The target is a bacterial ESAT-6-like protein: MASGQIRMTPDTMRTRAGEYRTESENVQGVIEKMDSLLETLLTEWEGSASEAYANKFNELRPSFVAAKELIDDIATALDKTAEAVEVTDNQIASQFSM

The starting design is a 94-residue minibinder: SKEIEKELKKLEKEVEKLEKKFEKLKKEAEDNPKFKKIIKLIEKQFAFTEEWIKFPKIAPEEIAKELLKALKILIKLAEILVDYLEEEVEKAKQ

Predicted complex (target, then binder):
Amino acid sequence: MASGQIRMTPDTMRTRAGEYRTESENVQGVIEKMDSLLETLLTEWEGSASEAYANKFNELRPSFVAAKELIDDIATALDKTAEAVEVTDNQIASQFSM
Amino acid sequence: SKEIEKELKKLEKEVEKLEKKFEKLKKEAEDNPKFKKIIKLIEKQFAFTEEWIKFPKIAPEEIAKELLKALKILIKLAEILVDYLEEEVEKAKQ
Repeated sequence: MASGQIRMTPDTMRTRAGEYRTESENVQGVIEKMDSLLETLLTEWEGSASEAYANKFNELRPSFVAAKELIDDIATALDKTAEAVEVTDNQIASQFSM
Repeated sequence: SKEIEKELKKLEKEVEKLEKKFEKLKKEAEDNPKFKKIIKLIEKQFAFTEEWIKFPKIAPEEIAKELLKALKILIKLAEILVDYLEEEVEKAKQ
């Protein structure tokens, strides 16, 4: 019988993928907010302090893009796993493929 | 301002808690090449957060408020990555 653990079905994998896509949208919002803030600093605050902030922004931005890409990849992997499980599901005779 | 300093202290405590969780996960994942890239990315996120937290302290009040909003989002990003690592480390134990 069951192992005593809850295992993901294709439907729950897709739900989880949707949750990761929501988090990816949140990360995209971070990138956009930081881009907007940088524009505000460049137009409204001049000097060495604002230049230091802008330089740090440029250092950070690639890492935010990389994090978003990872989260998107996780969501895609979950969708691909769900599809693969559905293809083989009837052959295995299990509602919860492990 | 007092409000910004109070909020920054709260966020610093949140970062410390998250960083302790990450250090535990790094020990559990030690030397597994599967986790190398994600650990490196999280290390970069914490390093950036440490530097970023300094800016609201030195900026004019109006700008410091916007920087504080950005800092909260940075901490959420680190949390997402740490939670993902936790899930993957738990899978590897089974």

The site is a mostly helical surface, with hydrophobic target residues such as V30, L60, F64 and I71 flanked by charged ones such as R16, E23, K33 and K56. The binder meets it with helices 2 and 3 and the loop between them. All structures and outcomes here are computed predictions, untested by experiment. Mutations always refer to the binder, and each round is compared with the parent sequence, the best design so far.

Problem: What does P60Y/E66Q/K76D/I80L do to the starting design?

Solution: It underperforms in silico and has no reliable pose. In the parent sequence, loop residue P60 rests on target W45, while on helix 3, E66 pairs with target K33 and I80 lies against target E23 and I71. Losing the salt bridge or the proline's rigidity could matter, but no new contacts can be read.

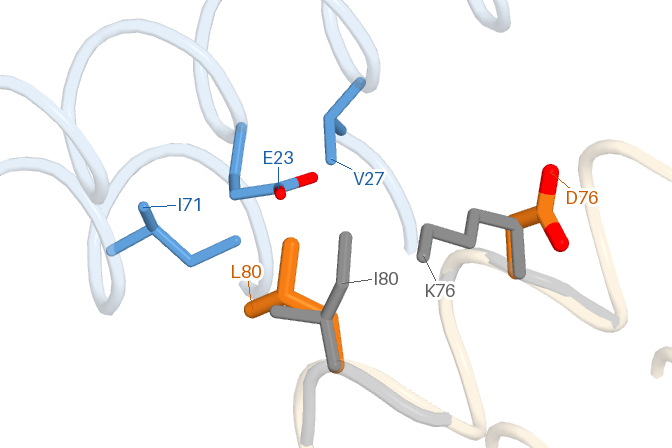
I80L and K76D laid onto the earlier pose near target E23, V27 and I71, with old side chains gray, new ones orange and target residues blue. The close-ups each come from a single predicted structure, whose polar contacts are dashed; the text counts only contacts that most of the models share.

Problem: How does P60I/A70Y fare?

Solution: The variant is expected to be a much weaker binder. Again the pose is uncertain. A70, on helix 3, only grazes target M34 and L37, and a tyrosine may be too large there, though the loop proline is also gone.

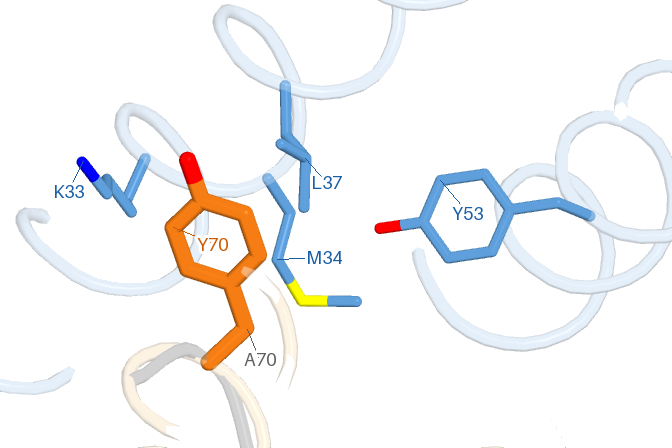
A70Y laid onto the earlier pose beside target K33, M34, L37 and Y53.

Problem: What comes of W52F/L74Q?

Solution: This pair outperforms in silico and becomes the parent sequence. On helix 2, F52 keeps the tryptophan's contacts with target M34, Y53 and F57 and adds K56. Q74, on helix 3, touches target F64 as the leucine did. Binder A70 now settles against target M34, so the smaller ring may allow a closer fit.

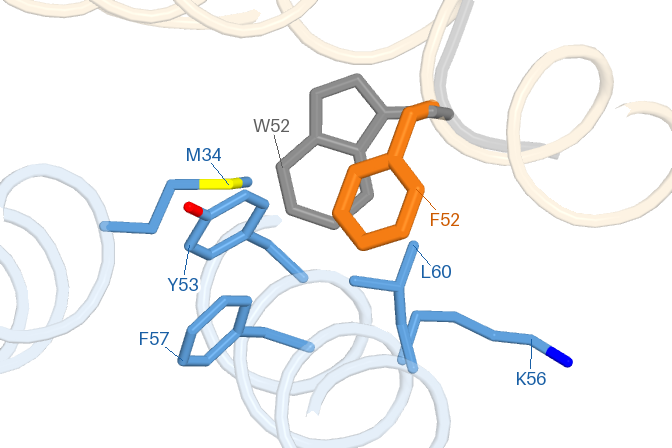
W52F with target M34, Y53, K56, F57 and L60.

Problem: What happens with I73R/L77V on helix 3?

Solution: The result is expected to be a stronger binder, and both mutations are kept. R73 stays on target V30 but trades N26 for the like-charged K33. V77 holds target V27 and F64 and gives up A67. Binder E66 also loses its salt bridge, so the contacts do not explain the gain.

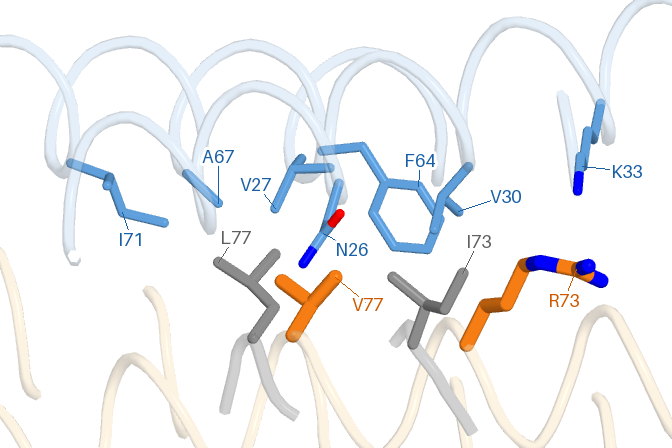
L77V and I73R among target N26, V27, V30, K33, F64 and A67.

Problem: How does F52W/F55I/A70Y compare?

Solution: It underperforms badly in silico. W52 regains target M34 but leaves K56 and L60, and I55, on helix 2, swaps target A52 for W45. Y70 reaches target K33 and L37 and hydrogen bonds to the K33 backbone, while binder Q45 loses its hydrogen bond to target S63. The added bulk may push the helices out of place.

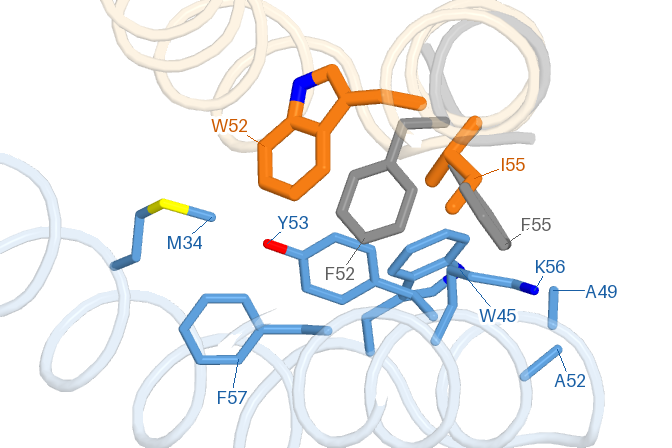
F52W and F55I near target M34, W45, A52, Y53, K56 and F57.

Problem: What is the effect of I63A/I80L?

Solution: A weaker binder is expected. I63, early in helix 3, covers target L41 and W45, whereas alanine reaches only L41. L80 keeps the isoleucine's partners, target E23 and I71, so the uncovered tryptophan is the likelier cost.

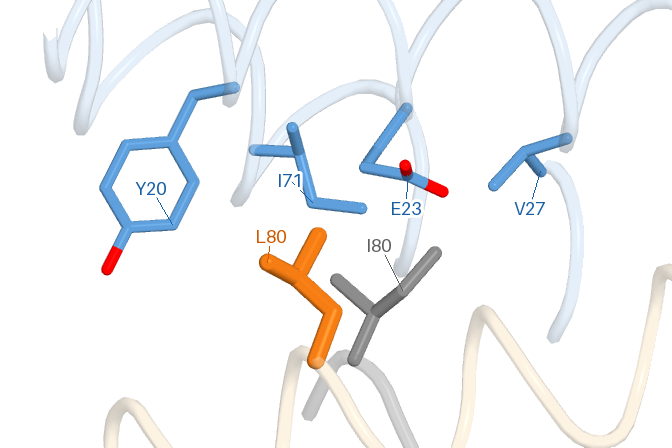
I80L beside target Y20, E23, V27 and I71.

Problem: Where does F48G/K54E/I63A lead?

Solution: In silico, it underperforms. F48, on helix 2, lies across target E59 and L60, but glycine scarcely meets L60 and tends to destabilize helices. A63 hardly reaches target L41, and position 54 has no lasting contact either way. Lost hydrophobic packing is the probable cause.

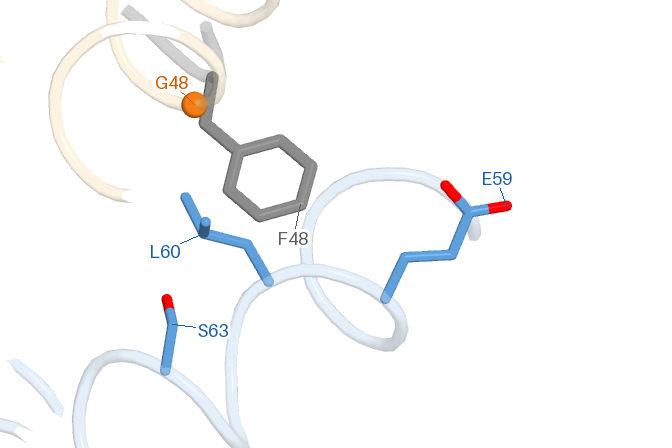
F48G facing target E59, L60 and S63.

Problem: What about F48Y/E87L?

Solution: This variant is expected to be a weaker binder. Y48 keeps the ring's packing and adds a hydrogen bond to target E59. Near the end of helix 3, however, leucine cannot make E87's salt bridge to target R16 or its hydrogen bond to target Y20. In this pose, that loss may outweigh the new bond.

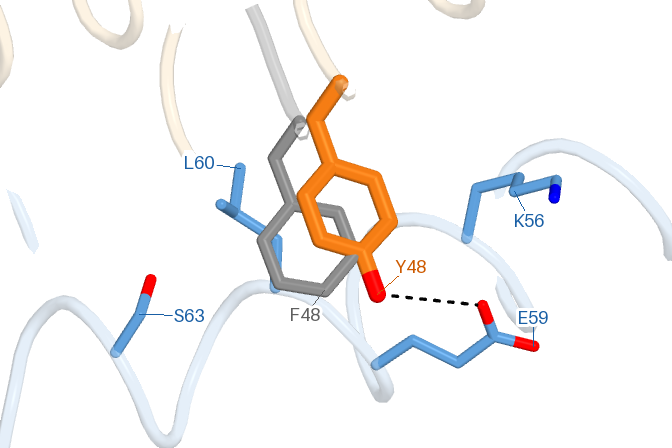
F48Y with target K56, E59, L60 and S63.

Problem: How does helix 2 respond to Q45N/F52R?

Solution: The design underperforms in silico. The shorter N45 loses glutamine's hydrogen bond to target S63. Where F52 sat against target Y53, K56, F57 and L60, arginine only brushes M34, Y53 and L60. A flexible, charged side chain probably suits this largely hydrophobic patch poorly.

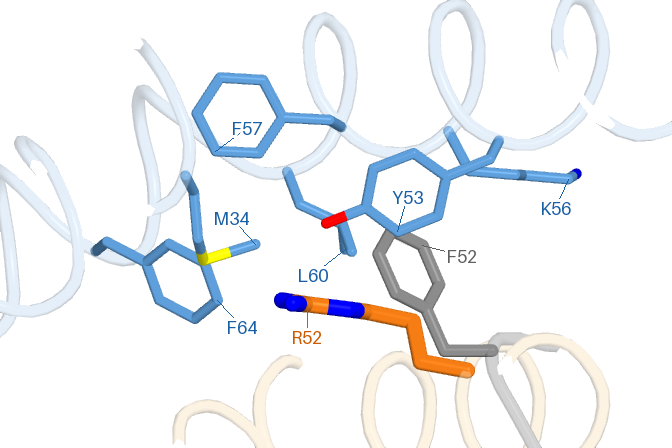
F52R near target M34, Y53, K56, F57, L60 and F64.

Problem: What follows from E23K/I38L/L81A/K91A?

Solution: A stronger binder is expected, and all four mutations carry forward. Position 23, on helix 1, stays clear of the target. L38, on helix 2, loosens its contact with target L70. On helix 3, A81 gives up target A67, and A91 meets target R7.

The pose also shifts, possibly because the smaller residue 81 lets the binder reseat. Binder L41 moves onto target L70, and binder Q45 onto target A67 and L70. Binder F48 and F52 now both touch target L60 and F64, and binder R73 forms a salt bridge with target E23.

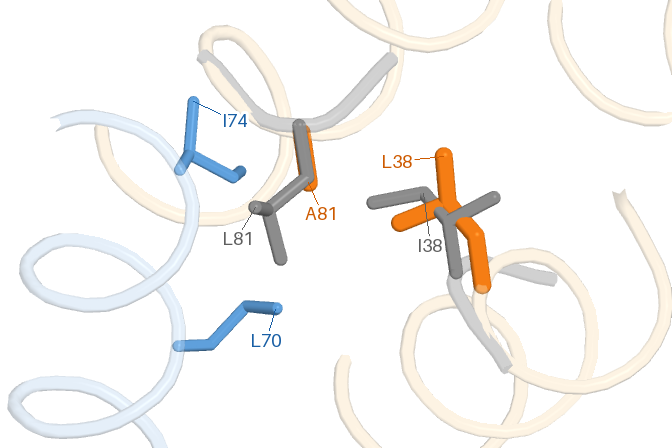
L81A and I38L by target L70 and I74, with the old binder laid onto the new pose.

Problem: What does Q45R/F48K/P60V/I63M bring?

Solution: It underperforms by a wide margin in silico. R45 adds hydrogen bonds to target S63, M63 keeps target L41 and Y53, and position 60 makes no stable contact before or after. K48 retains target S63 but abandons L60 and F64, suggesting that hydrogen bonds cannot make up for the aromatic packing.

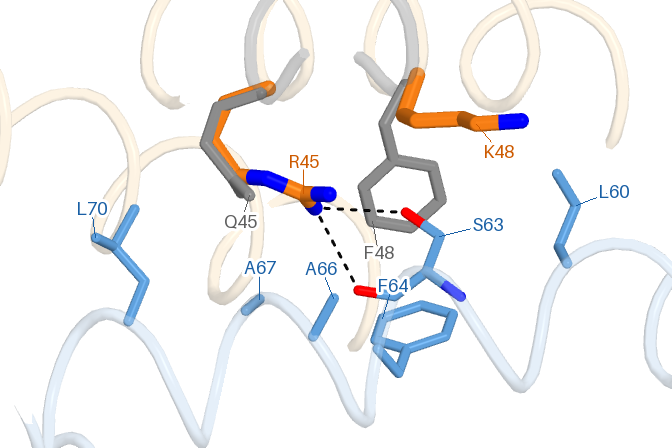
Q45R and F48K along target L60, S63, F64, A67 and L70.

Problem: How does F48L/F52W/R73V/V77L turn out?

Solution: It is expected to be a far weaker binder. L48 also loses target L60 and F64, and V73 touches target V27 but forfeits the salt bridge to target E23. W52 adds target S63, and L77 adds target E23 and V27. Those extra contacts apparently cannot offset the losses, and may reflect crowding.

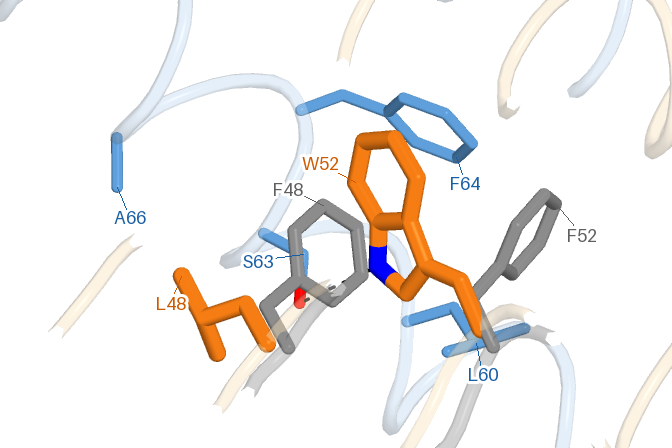
F52W and F48L beside target L60, S63, F64 and A66.

Problem: What results from L38F/A70L/V77P?

Solution: The variant underperforms heavily in silico. F38 reaches target I74, and L70 touches target V30 and F64 just as alanine did, with more bulk to accommodate. P77 keeps target I71 but loses A67. Proline lacks a backbone NH and may kink helix 3.

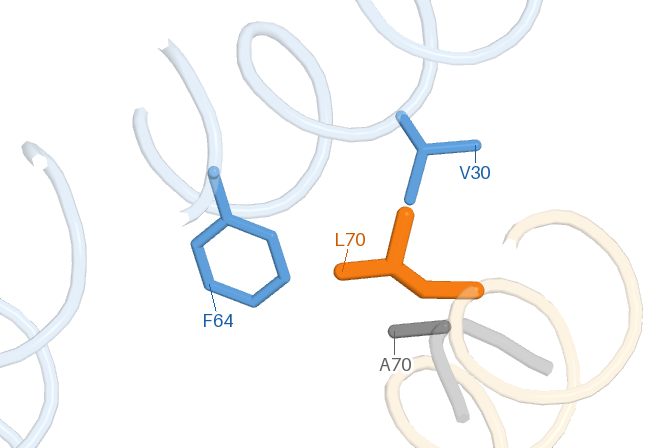
A70L against target V30 and F64.

Problem: What does Y84H/E87M/E88R/A91S do at the end of helix 3?

Solution: It performs about equally in silico, and the parent sequence stays. H84 retains the tyrosine's partners, target I74 and L78. M87 loses the salt bridge to target R16 but keeps M8 and adds L78, while R88 and S91 let go of target R7. The new packing may compensate, which the leucine tried earlier at 87 did not offer.

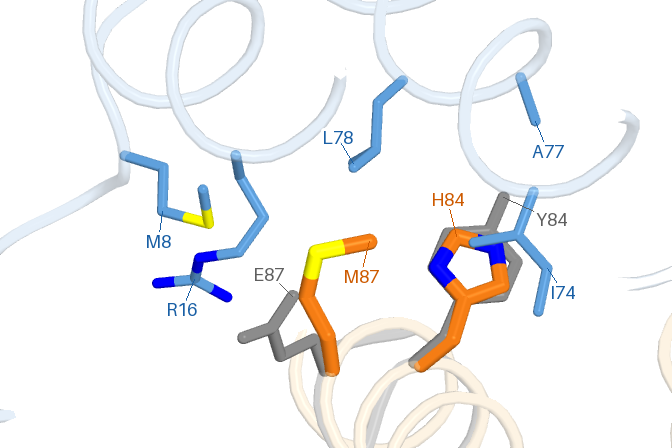
Y84H and E87M near target M8, R16, I74, A77 and L78.

Problem: How is the design affected by F55Y/I63F/R73D?

Solution: A much weaker binder is expected. The pose moves, and Y55 hydrogen bonds to the backbone of target Y53 but loses target K56, F57 and L60. F63 leaves target Y53 for T40, E44 and W45. D73 loses the salt bridge to target E23, which now shares its charge. Bulk and repulsion may both displace the binder.

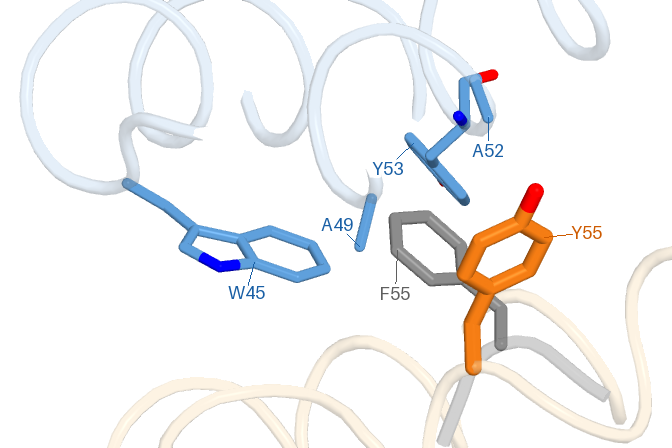
F55Y near target W45, A49, A52 and Y53, with the old binder laid onto the new pose.

Problem: What is the outcome of I58E/A59S/A78L?

Solution: It outperforms in silico and is adopted as the parent sequence. None of these positions, in helix 2, the loop and helix 3 respectively, touches the target steadily before or after, and binder Q45 even loses target L70. The contacts offer no explanation, though an effect on the binder's own fold is possible.

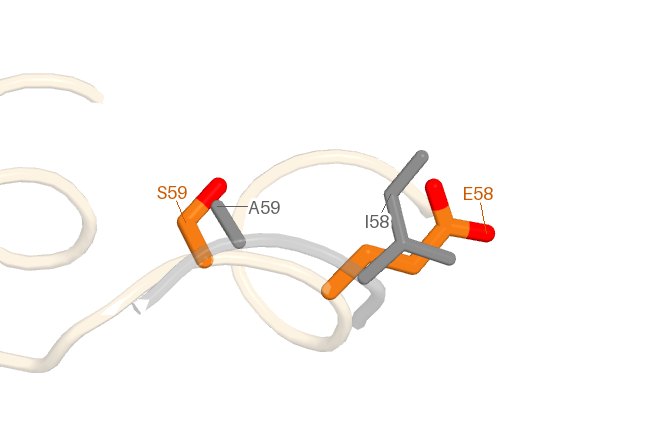
I58E and A59S, with no target residue close enough to draw.

Problem: How does L41V/R73Y/V77M perform?

Solution: It is expected to be a weaker binder. V41, on helix 2, still meets target L70. Y73 keeps target N26 and V30 but cannot form the salt bridge to E23. M77 adds target V27, while binder A70 loses target V30, so the missing charge and larger side chains may both contribute.

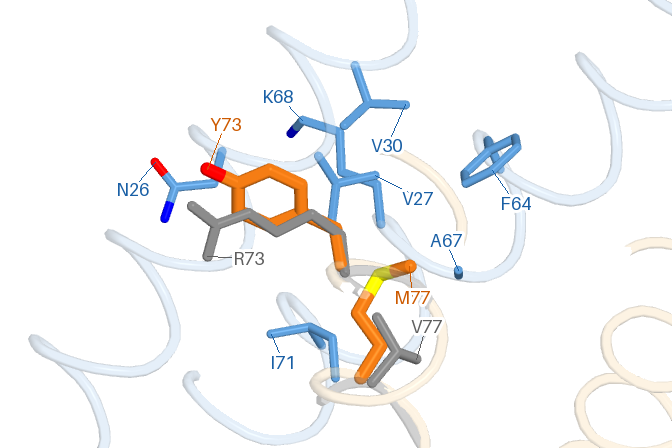
V77M and R73Y among target N26, V27, V30, F64, A67 and I71.

The best design overall comes from round 16 and carries E23K/I38L/W52F/I58E/A59S/I73R/L74Q/L77V/A78L/L81A/K91A. It has a confidently modelled interface and is expected to be a far stronger binder than the start.

Final sequence: SKEIEKELKKLEKEVEKLEKKFKKLKKEAEDNPKFKKLIKLIEKQFAFTEEFIKFPKESPEEIAKELLKALKRQIKVLEIAVDYLEEEVEAAKQ

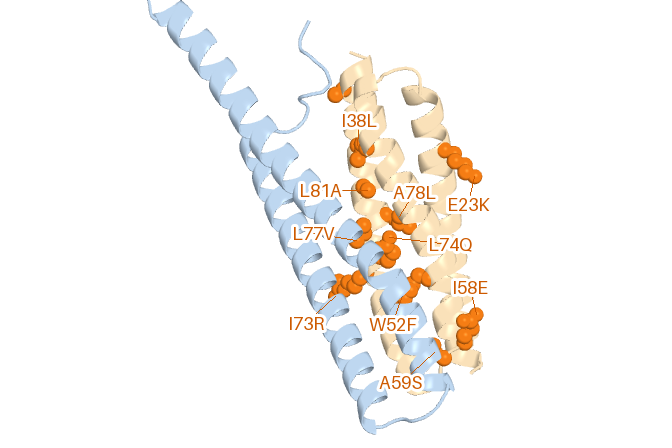
The final complex, with the target pale blue, the binder pale orange and side chains that differ from the start as orange spheres.

What does this target want from a binder? No mutation is tested alone, so the lessons are inferences. On helix 2, the predictions favor phenylalanines at 48 and 52, over target L60 and F64, and at 55, against target Y53, K56 and L60. Binder L41 and Q45 cover target L70 and A67, and loop residue P60 rests on target W45.

On helix 3, they favor isoleucine at 63 for target L41, W45 and Y53, alanine at 70 for target V30 and F64, and valine at 77 for target A67 and I71. Binder I80 and Y84 extend the packing to target Y20, I74 and L78. Salt bridges line the edges, joining binder E51 to target K56, binder R73 to target E23 and binder E87 to target R16, although the last appears replaceable.

The predictions argue against bulk at 70 or 77, proline within helix 3, tryptophan or arginine at 52, shrinking or enlarging 63, replacing the phenylalanine at 48 or 55, and removing the positive charge at 73. They favor a close fit along the hydrophobic surface over larger side chains or extra hydrogen bonds.